User: The target is FlbT, a bacterial repressor of flagellar biosynthesis. Where does this antibody Fv sit on it?

Target: MPLKVRLKPSEKIVINGAVVTAGDSGATLVLHNKAALLRAKDIMQESDANTPAKRIYFMIMLMYLDPESKQDYMDRYMEFMMDMMSAVQLPPIKKSLSLIHLDVANGDLYRALKTCRAVMKLESELLEYEQTDVETKETAS

Starting design: VH: QVQLVQSGAEVKKPGSSVKVSCKASGGPNIYSIDIWVRQAPGQGLEWMGRILQLLGTTNYAQKFQGRVTITADKSTTTAYMELSSLRSEDTAVYYCARLELLGGGRIRMDWGQGTLVTVSS VL: DIQMTQSPSTLSASVGDRVTITCRASQSIKNWLAWYQQKPGKAPKLLIYKASNLQSGVPSRFSGSGSGTEFTLTISSLQPDDFATYYCQQSYRGTHTFGQGTKLEIK

Co-folded model of the target and the binder:
Amino acid sequence: MPLKVRLKPSEKIVINGAVVTAGDSGATLVLHNKAALLRAKDIMQESDANTPAKRIYFMIMLMYLDPESKQDYMDRYMEFMMDMMSAVQLPPIKKSLSLIHLDVANGDLYRALKTCRAVMKLESELLEYEQTDVETKETAS
Amino acid sequence: QVQLVQSGAEVKKPGSSVKVSCKASGGPNIYSIDIWVRQAPGQGLEWMGRILQLLGTTNYAQKFQGRVTITADKSTTTAYMELSSLRSEDTAVYYCARLELLGGGRIRMDWGQGTLVTVSS
Amino acid sequence: DIQMTQSPSTLSASVGDRVTITCRASQSIKNWLAWYQQKPGKAPKLLIYKASNLQSGVPSRFSGSGSGTEFTLTISSLQPDDFATYYCQQSYRGTHTFGQGTKLEIK
């Protein structure tokens, strides 16, 4: 079955490494073949991969978008994932990591990315709980 | 559920240091915040500081800045609080606590049993 | 460090009473306030976090409200198990601060 992808006006998406921008009225794309696609909001820059879950996400994203270099990314992914699995005992997070790893092993990289975003959201919540929106703006004395 | 087991009571002389350990059951968790609080006899709770395991960063209350050091073992579930240049007013029960996020905005907080540190000459 | 002031310091009440404890911050802490209960010889117990979120396992007679600089803990119908000392704590900045505590005593 073809995949339909709806884009809002001027929305960007990456398809097989090509950046595609919808026109002023938006667009619906119909993909008749399997393709690696990721919306711009889900693309991570290397400089932003500065937490354990973000490093894992970044490697999976590179494997998904650049399959020709997949083995190099897979080796780095394995290192980060094994480190994180040894560092986390909280059952809901361990379950998510196991699901991510299973999806990577089965080649379902898009689903792996989706699960990894949930772990990244938990990381963000932890950092927010420790620091507030105004911590850097408040007078320290 | 996590249990926190603290090291035993200590008697110290003024000018010395004390290092209290706090071991969490169930192994390491980099998605935790380890918190240290003390309570002098008959007094209220006093927040000393914390370590955010994810980043390895620490924050200390201004009162203890320069005397307190909070650390954690990289490969274990043990956190440490060291207080230097002890005075008689540092006599207190020292508690560790661990805060963990469960997702969906929910949290879990567990407390150690407390460690009595007595400072006397 | 942000100062937290609780009132009253001591509160006498009877079983069944509605009680209210107030906590004031020296500057806005938005909703980053927690309430703790402590009984003699025991570690504190978290009751409320982020001003109004009831911690799992805490009876529904406990509630929290407020934002900014003024916060309230309410016990709607006091039970014998509720006689304890209560502390507020801010976590708005990287350092945290407890209030001085409110001892809730049986009348």

Reply: On a mostly helical surface around target P52, M84 to I93, and L122 to T132. All structures and binding outcomes here are computed predictions, not measurements. Numbering runs sequentially along each chain, without an antibody scheme. Each candidate is built on the incumbent, the best design so far.

User: Do heavy-chain Y31W, I33Y and L54I hurt binding?

Reply: Yes, predicted binding falls sharply. In the incumbent, heavy-chain Y31 nestles among target M84, V88, I93 and L126 and hydrogen-bonds to E123, while heavy-chain I33 and L54 also meet target L126. Larger rings may crowd this patch, but the candidate has no reliable placement to check that against.

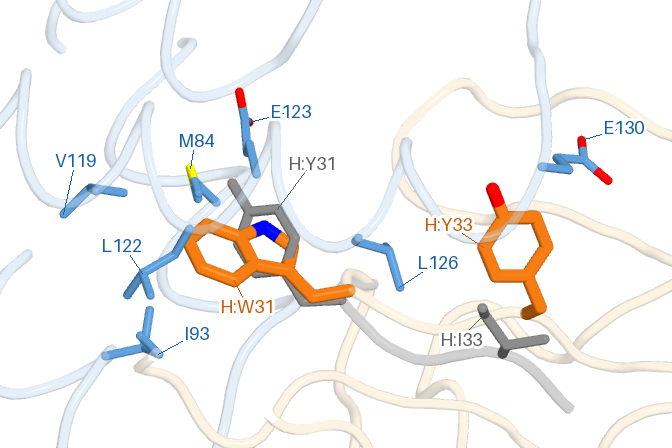
Heavy-chain Y31W and I33Y near target M84, E123, L126 and E130, with old side chains gray, new ones orange and target residues blue. Each close-up shows one of several predicted models, with close polar atoms joined by dashes; a bond that most other predictions lack is treated as absent in the text.

User: Would light-chain Y92Q bind less well than the incumbent?

Reply: No, it is predicted to bind about as well. A backbone hydrogen bond to target T132 gives way to contact with Q131, apparently an even trade. The incumbent stays.

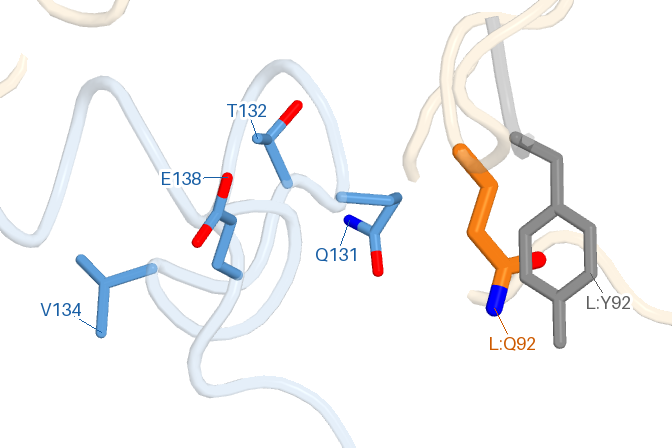
Light-chain Y92Q near target Q131 and T132.

User: Claim: a candidate with heavy-chain I30T and Y31F plus light-chain Y92D matches the incumbent. True or false?

Reply: False; modelled binding is far worse, with no dependable bound structure. Heavy-chain I30 normally rests against target P52, A87 and V88, a nonpolar patch that may suit threonine less. Phenylalanine lacks the hydroxyl that bonds to target E123, and aspartate adds negative charge near an acidic stretch. Any of these could contribute.

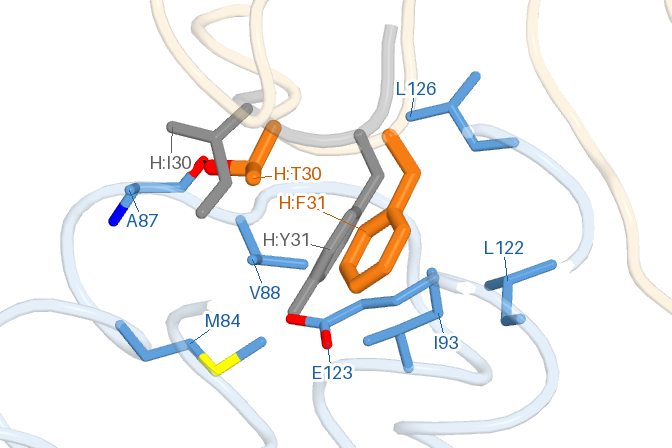
Heavy-chain Y31F and I30T near target M84, A87, V88 and E123.

User: Do heavy-chain L55Q and light-chain S91N and H96R hurt?

Reply: No, they are predicted to help, and this becomes the incumbent. Light-chain H96 only grazes target E130, whereas arginine forms a salt bridge with it. Light-chain N91 gains a backbone hydrogen bond to target Q131, and heavy-chain Q55 keeps leucine's contact with target L127. The charge pairing is a plausible cause, though it is not tested alone.

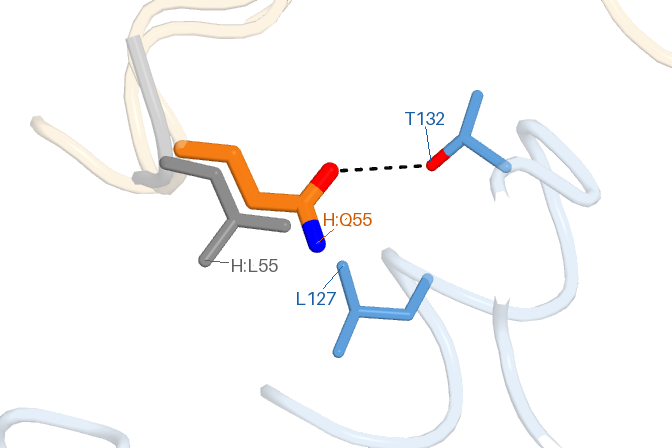
Heavy-chain L55Q near target L127 and T132.

User: Would a candidate with heavy-chain G26T, G27S and Y31N bind less well?

Reply: Yes, far less well in the prediction. Asparagine reaches target L122 and L126 but gives up tyrosine's contacts with M84, V88, I93 and E123. The binder shifts, and heavy-chain P28 loses its backbone bond to target Q89. Losing the ring may be responsible, as may replacing two flexible glycines beside target Q89.

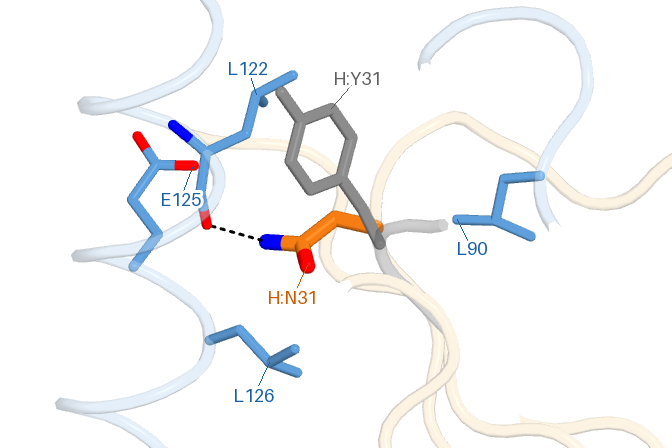
Heavy-chain Y31N near target L122 and L126, with the old binder laid onto the new pose.

User: Heavy-chain Y31R, G104I and G105K leave binding about equal: true or false?

Reply: False; computed binding is much weaker. The binder moves, and arginine pairs with target E125 instead of filling tyrosine's hydrophobic patch, probably a poor exchange. Both glycines lightly touch target E125, and neither of their replacements finds a lasting contact.

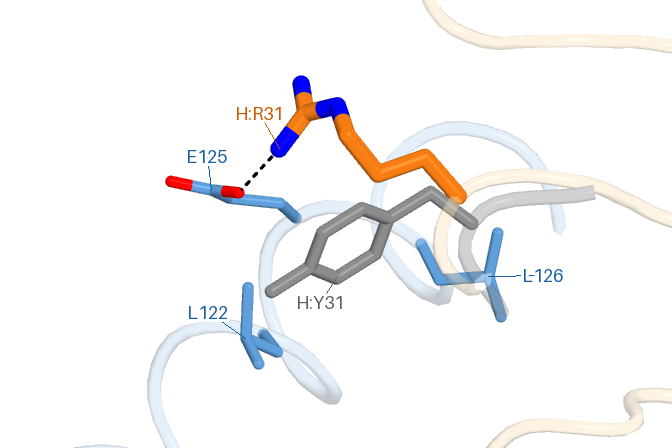
Heavy-chain Y31R near target L122, E125 and L126, with the old binder laid onto the new pose.

User: Do heavy-chain R50N, Q55N and L102F hurt?

Reply: No, predicted binding is essentially unchanged, and the incumbent stays. Heavy-chain N50 makes a hydrogen bond to target E130 in place of a salt bridge, and heavy-chain N55 hardly reaches target L127. Phenylalanine gains packing against target L90 and P92, which may offset those losses.

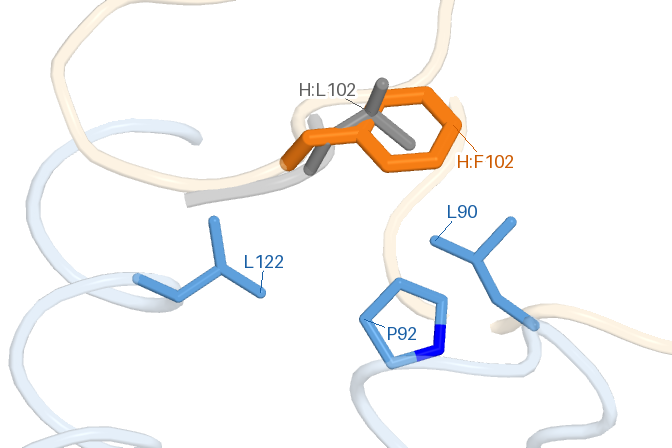
Heavy-chain L102F near target L90, P92 and L122.

User: Would heavy-chain G27R and L99R with light-chain R93Q bind less well?

Reply: Yes, the expected loss is large, and no trustworthy complex emerges. In the incumbent, heavy-chain G27 skims target Q89, heavy-chain L99 lies against target Y129, and light-chain R93 has a backbone hydrogen bond to target Q131. A charge at the leucine's packed position could be costly, but the cause is unresolved.

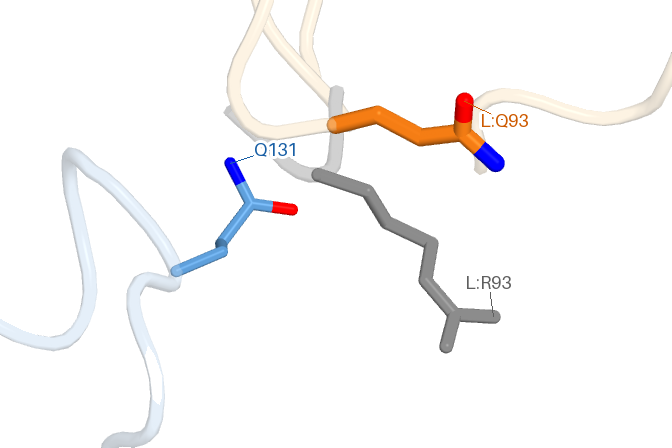
Light-chain R93Q near target Q131, with the candidate laid onto the earlier design's pose.

User: Claim: heavy-chain N29G, R50W and L99T make little difference. True or false?

Reply: False; predicted binding is far worse, and the placement is uncertain. Tryptophan cannot keep the salt bridge to target E130, and threonine offers Y129 less nonpolar surface. Glycine may also loosen the loop where heavy-chain N29 bonds to the backbone of target A87.

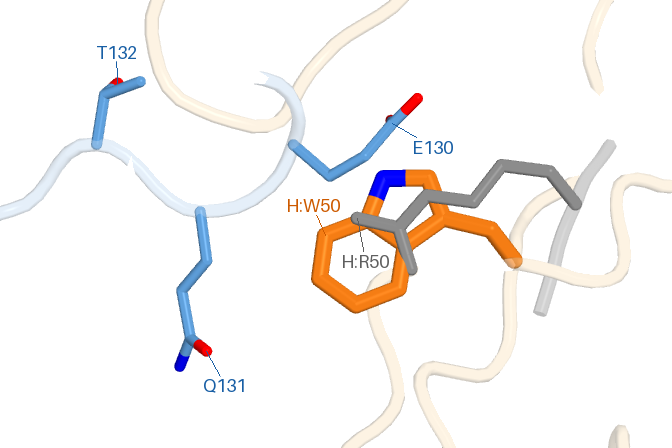
Heavy-chain R50W near target E130, Q131 and T132.

User: Does heavy-chain N29V alone hurt?

Reply: Yes, it weakens modelled binding. The backbone-to-backbone hydrogen bond with target A87 fades to a glancing touch. Valine has the same backbone groups, so its branched side chain may be favoring a different loop shape.

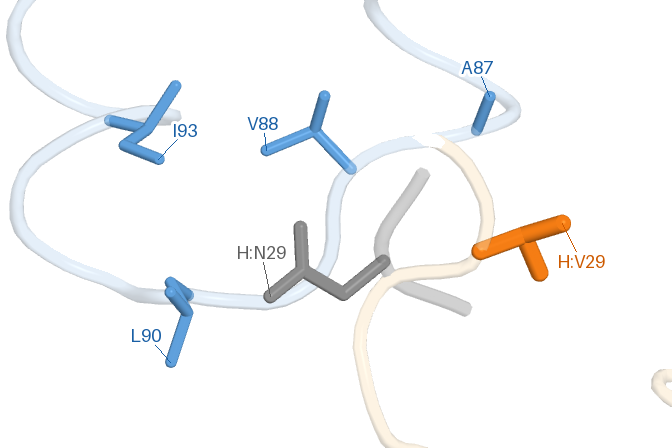
Heavy-chain N29V near target A87 and V88.

User: Would heavy-chain D34S and L54A with light-chain W32K bind less well?

Reply: No, this candidate is predicted to bind better and becomes the incumbent. Alanine keeps only target P52, dropping leucine's contacts with E123, L126 and L127. Lysine merely brushes target Y129, where tryptophan covers E128, Y129 and Q131. Neither residue at heavy-chain 34 holds a target contact. The binder shifts, bringing heavy-chain N29 against target Q89 and heavy-chain Q55 against target T51. The local contacts do not explain the gain; the new seating might.

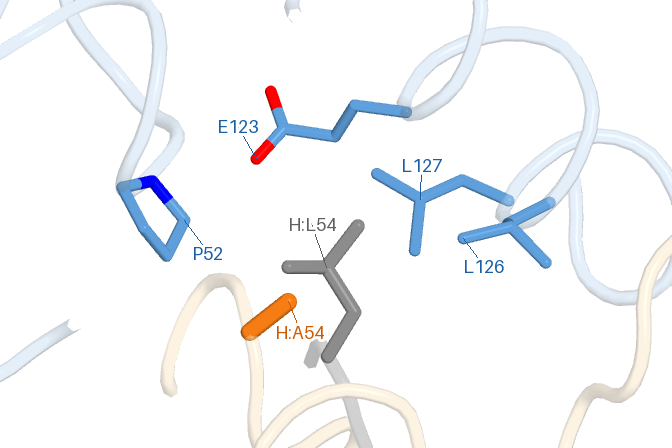
Heavy-chain L54A near target P52, E123, L126 and L127.

User: Heavy-chain G103L and the incumbent bind about equally: true or false?

Reply: False; computed binding improves, and the replacement is kept. Glycine scarcely meets target L126, while leucine settles against P92, L122 and L126. This single replacement probably helps by covering hydrophobic surface that glycine leaves open.

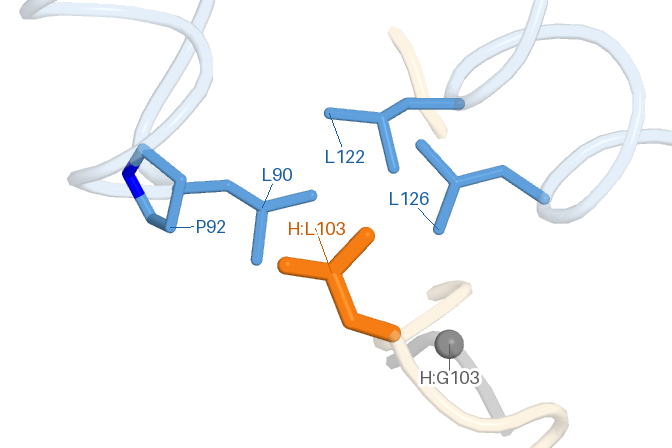
Heavy-chain G103L near target L90, P92, L122 and L126.

User: Do heavy-chain Y31L, I33V and L102V hurt?

Reply: Yes, predicted binding drops steeply. Heavy-chain L31 touches target M84, I93 and E123, but loses tyrosine's hydrogen bond and its contacts with V88 and L126. Heavy-chain V33 keeps target E130 and adds L126, while heavy-chain 102 stays marginal. The binder shifts, and heavy-chain L103 leaves target L126. Hydrophobic character alone seems insufficient here, though the replacements cannot be separated.

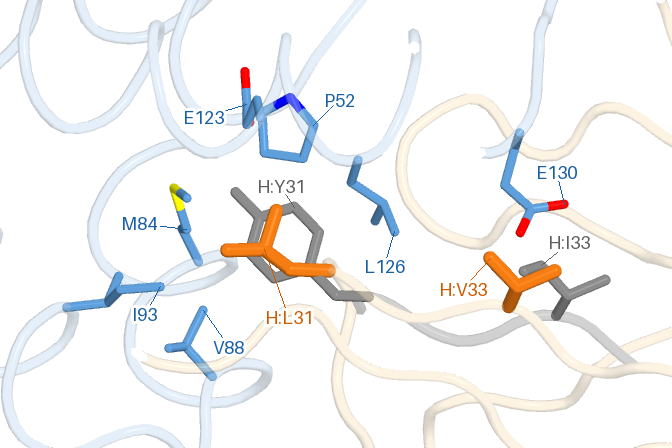
Heavy-chain Y31L and I33V near target M84, I93, E123, L126 and E130.

User: Would heavy-chain A54L, restoring the leucine, bind less well?

Reply: Yes, less well according to the prediction. Leucine regains target L126 and L127, but the binder moves, and heavy-chain G26 loses its bond to target Q89 and heavy-chain Q55 its contact with target T51. A small side chain here seems to allow a better overall fit in this incumbent.

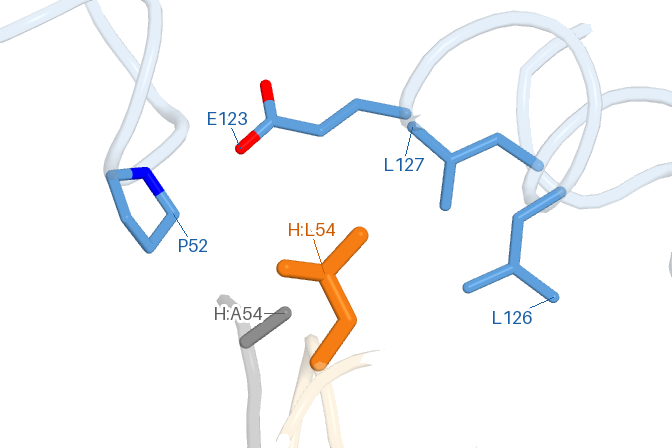
Heavy-chain A54L near target P52, L126 and L127.

User: Claim: heavy-chain P28F and I33Q with light-chain R96F match the incumbent. True or false?

Reply: False; expected binding is far weaker. Heavy-chain 28 loses its packing against target A87 and its backbone bond to Q89. Target E130 loses both the isoleucine's contact and the light-chain salt bridge. All three new side chains make only faint contact, so the damage may be shared.

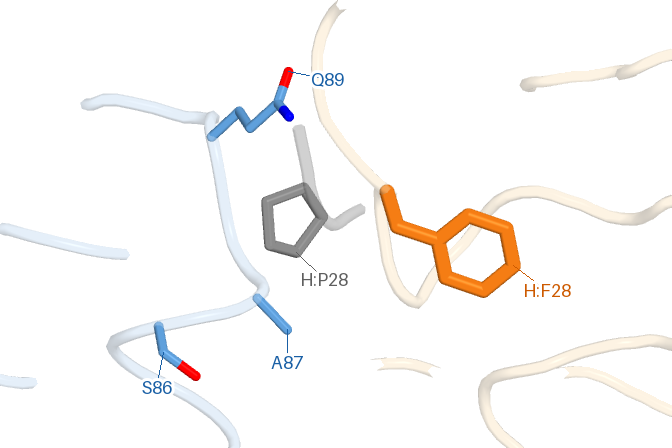
Heavy-chain P28F near target S86, A87 and Q89.

User: Does heavy-chain I33Q hurt by itself?

Reply: Yes, predicted binding is worse, though less so than with all three. Glutamine hydrogen-bonds to target E130 where isoleucine packs against it, but heavy-chain L103 loses target P92 and light-chain N91 stops packing against target Y129. The new bond apparently does not repay the lost packing.

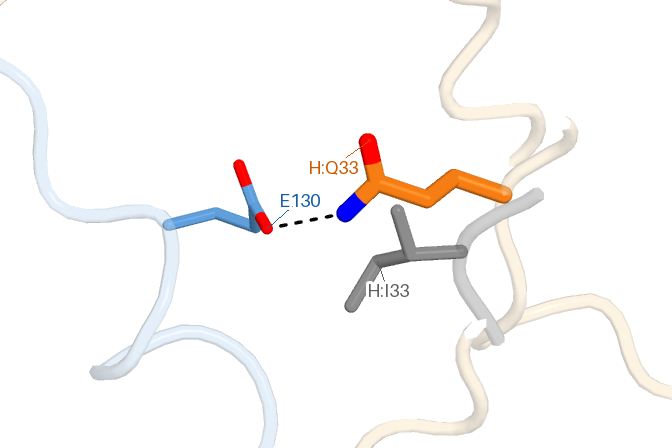
Heavy-chain I33Q near target E130.

User: Which design is best overall?

Reply: The one carrying heavy-chain D34S, L54A, L55Q and G103L with light-chain W32K, S91N and H96R. It is predicted to bind far better than the start, with a confidently modelled interface.

Final design: VH: QVQLVQSGAEVKKPGSSVKVSCKASGGPNIYSISIWVRQAPGQGLEWMGRILQAQGTTNYAQKFQGRVTITADKSTTTAYMELSSLRSEDTAVYYCARLELLLGGRIRMDWGQGTLVTVSS VL: DIQMTQSPSTLSASVGDRVTITCRASQSIKNKLAWYQQKPGKAPKLLIYKASNLQSGVPSRFSGSGSGTEFTLTISSLQPDDFATYYCQQNYRGTRTFGQGTKLEIK

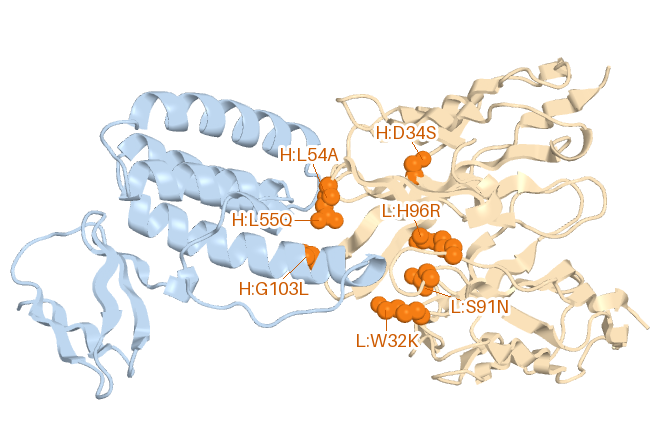
The final complex, with the target pale blue, the binder pale orange and side chains that differ from the start as orange spheres.

User: What does FlbT want from a binder?

Reply: The predictions favor hydrophobic packing with well-placed polar partners. They favor keeping tyrosine at heavy-chain 31, covering target M84, V88 and L126 and bonding to E123. Every candidate replacing it fares far worse, although each carries other replacements too. The surrounding loop should keep heavy-chain G26, P28, N29 and I30, which follow target A87 and Q89 largely through backbone hydrogen bonds.

Leucines at heavy-chain 99, 101 and 103 cover target P92, L122, L126, L127 and Y129, with the clearest evidence for 103. Heavy-chain I107 and light-chain Y49, K50 and N91 also surround target Y129. Target E130 is met by arginines at heavy-chain 50 and light-chain 96 and by isoleucine at heavy-chain 33, though one candidate gives up heavy-chain R50 at no net cost.

Single replacements argue against valine at heavy-chain 29, glutamine at 33 and, in the final design, leucine instead of alanine at 54. An added hydrogen bond or contact is best avoided when it unsettles the rest of the predicted interface.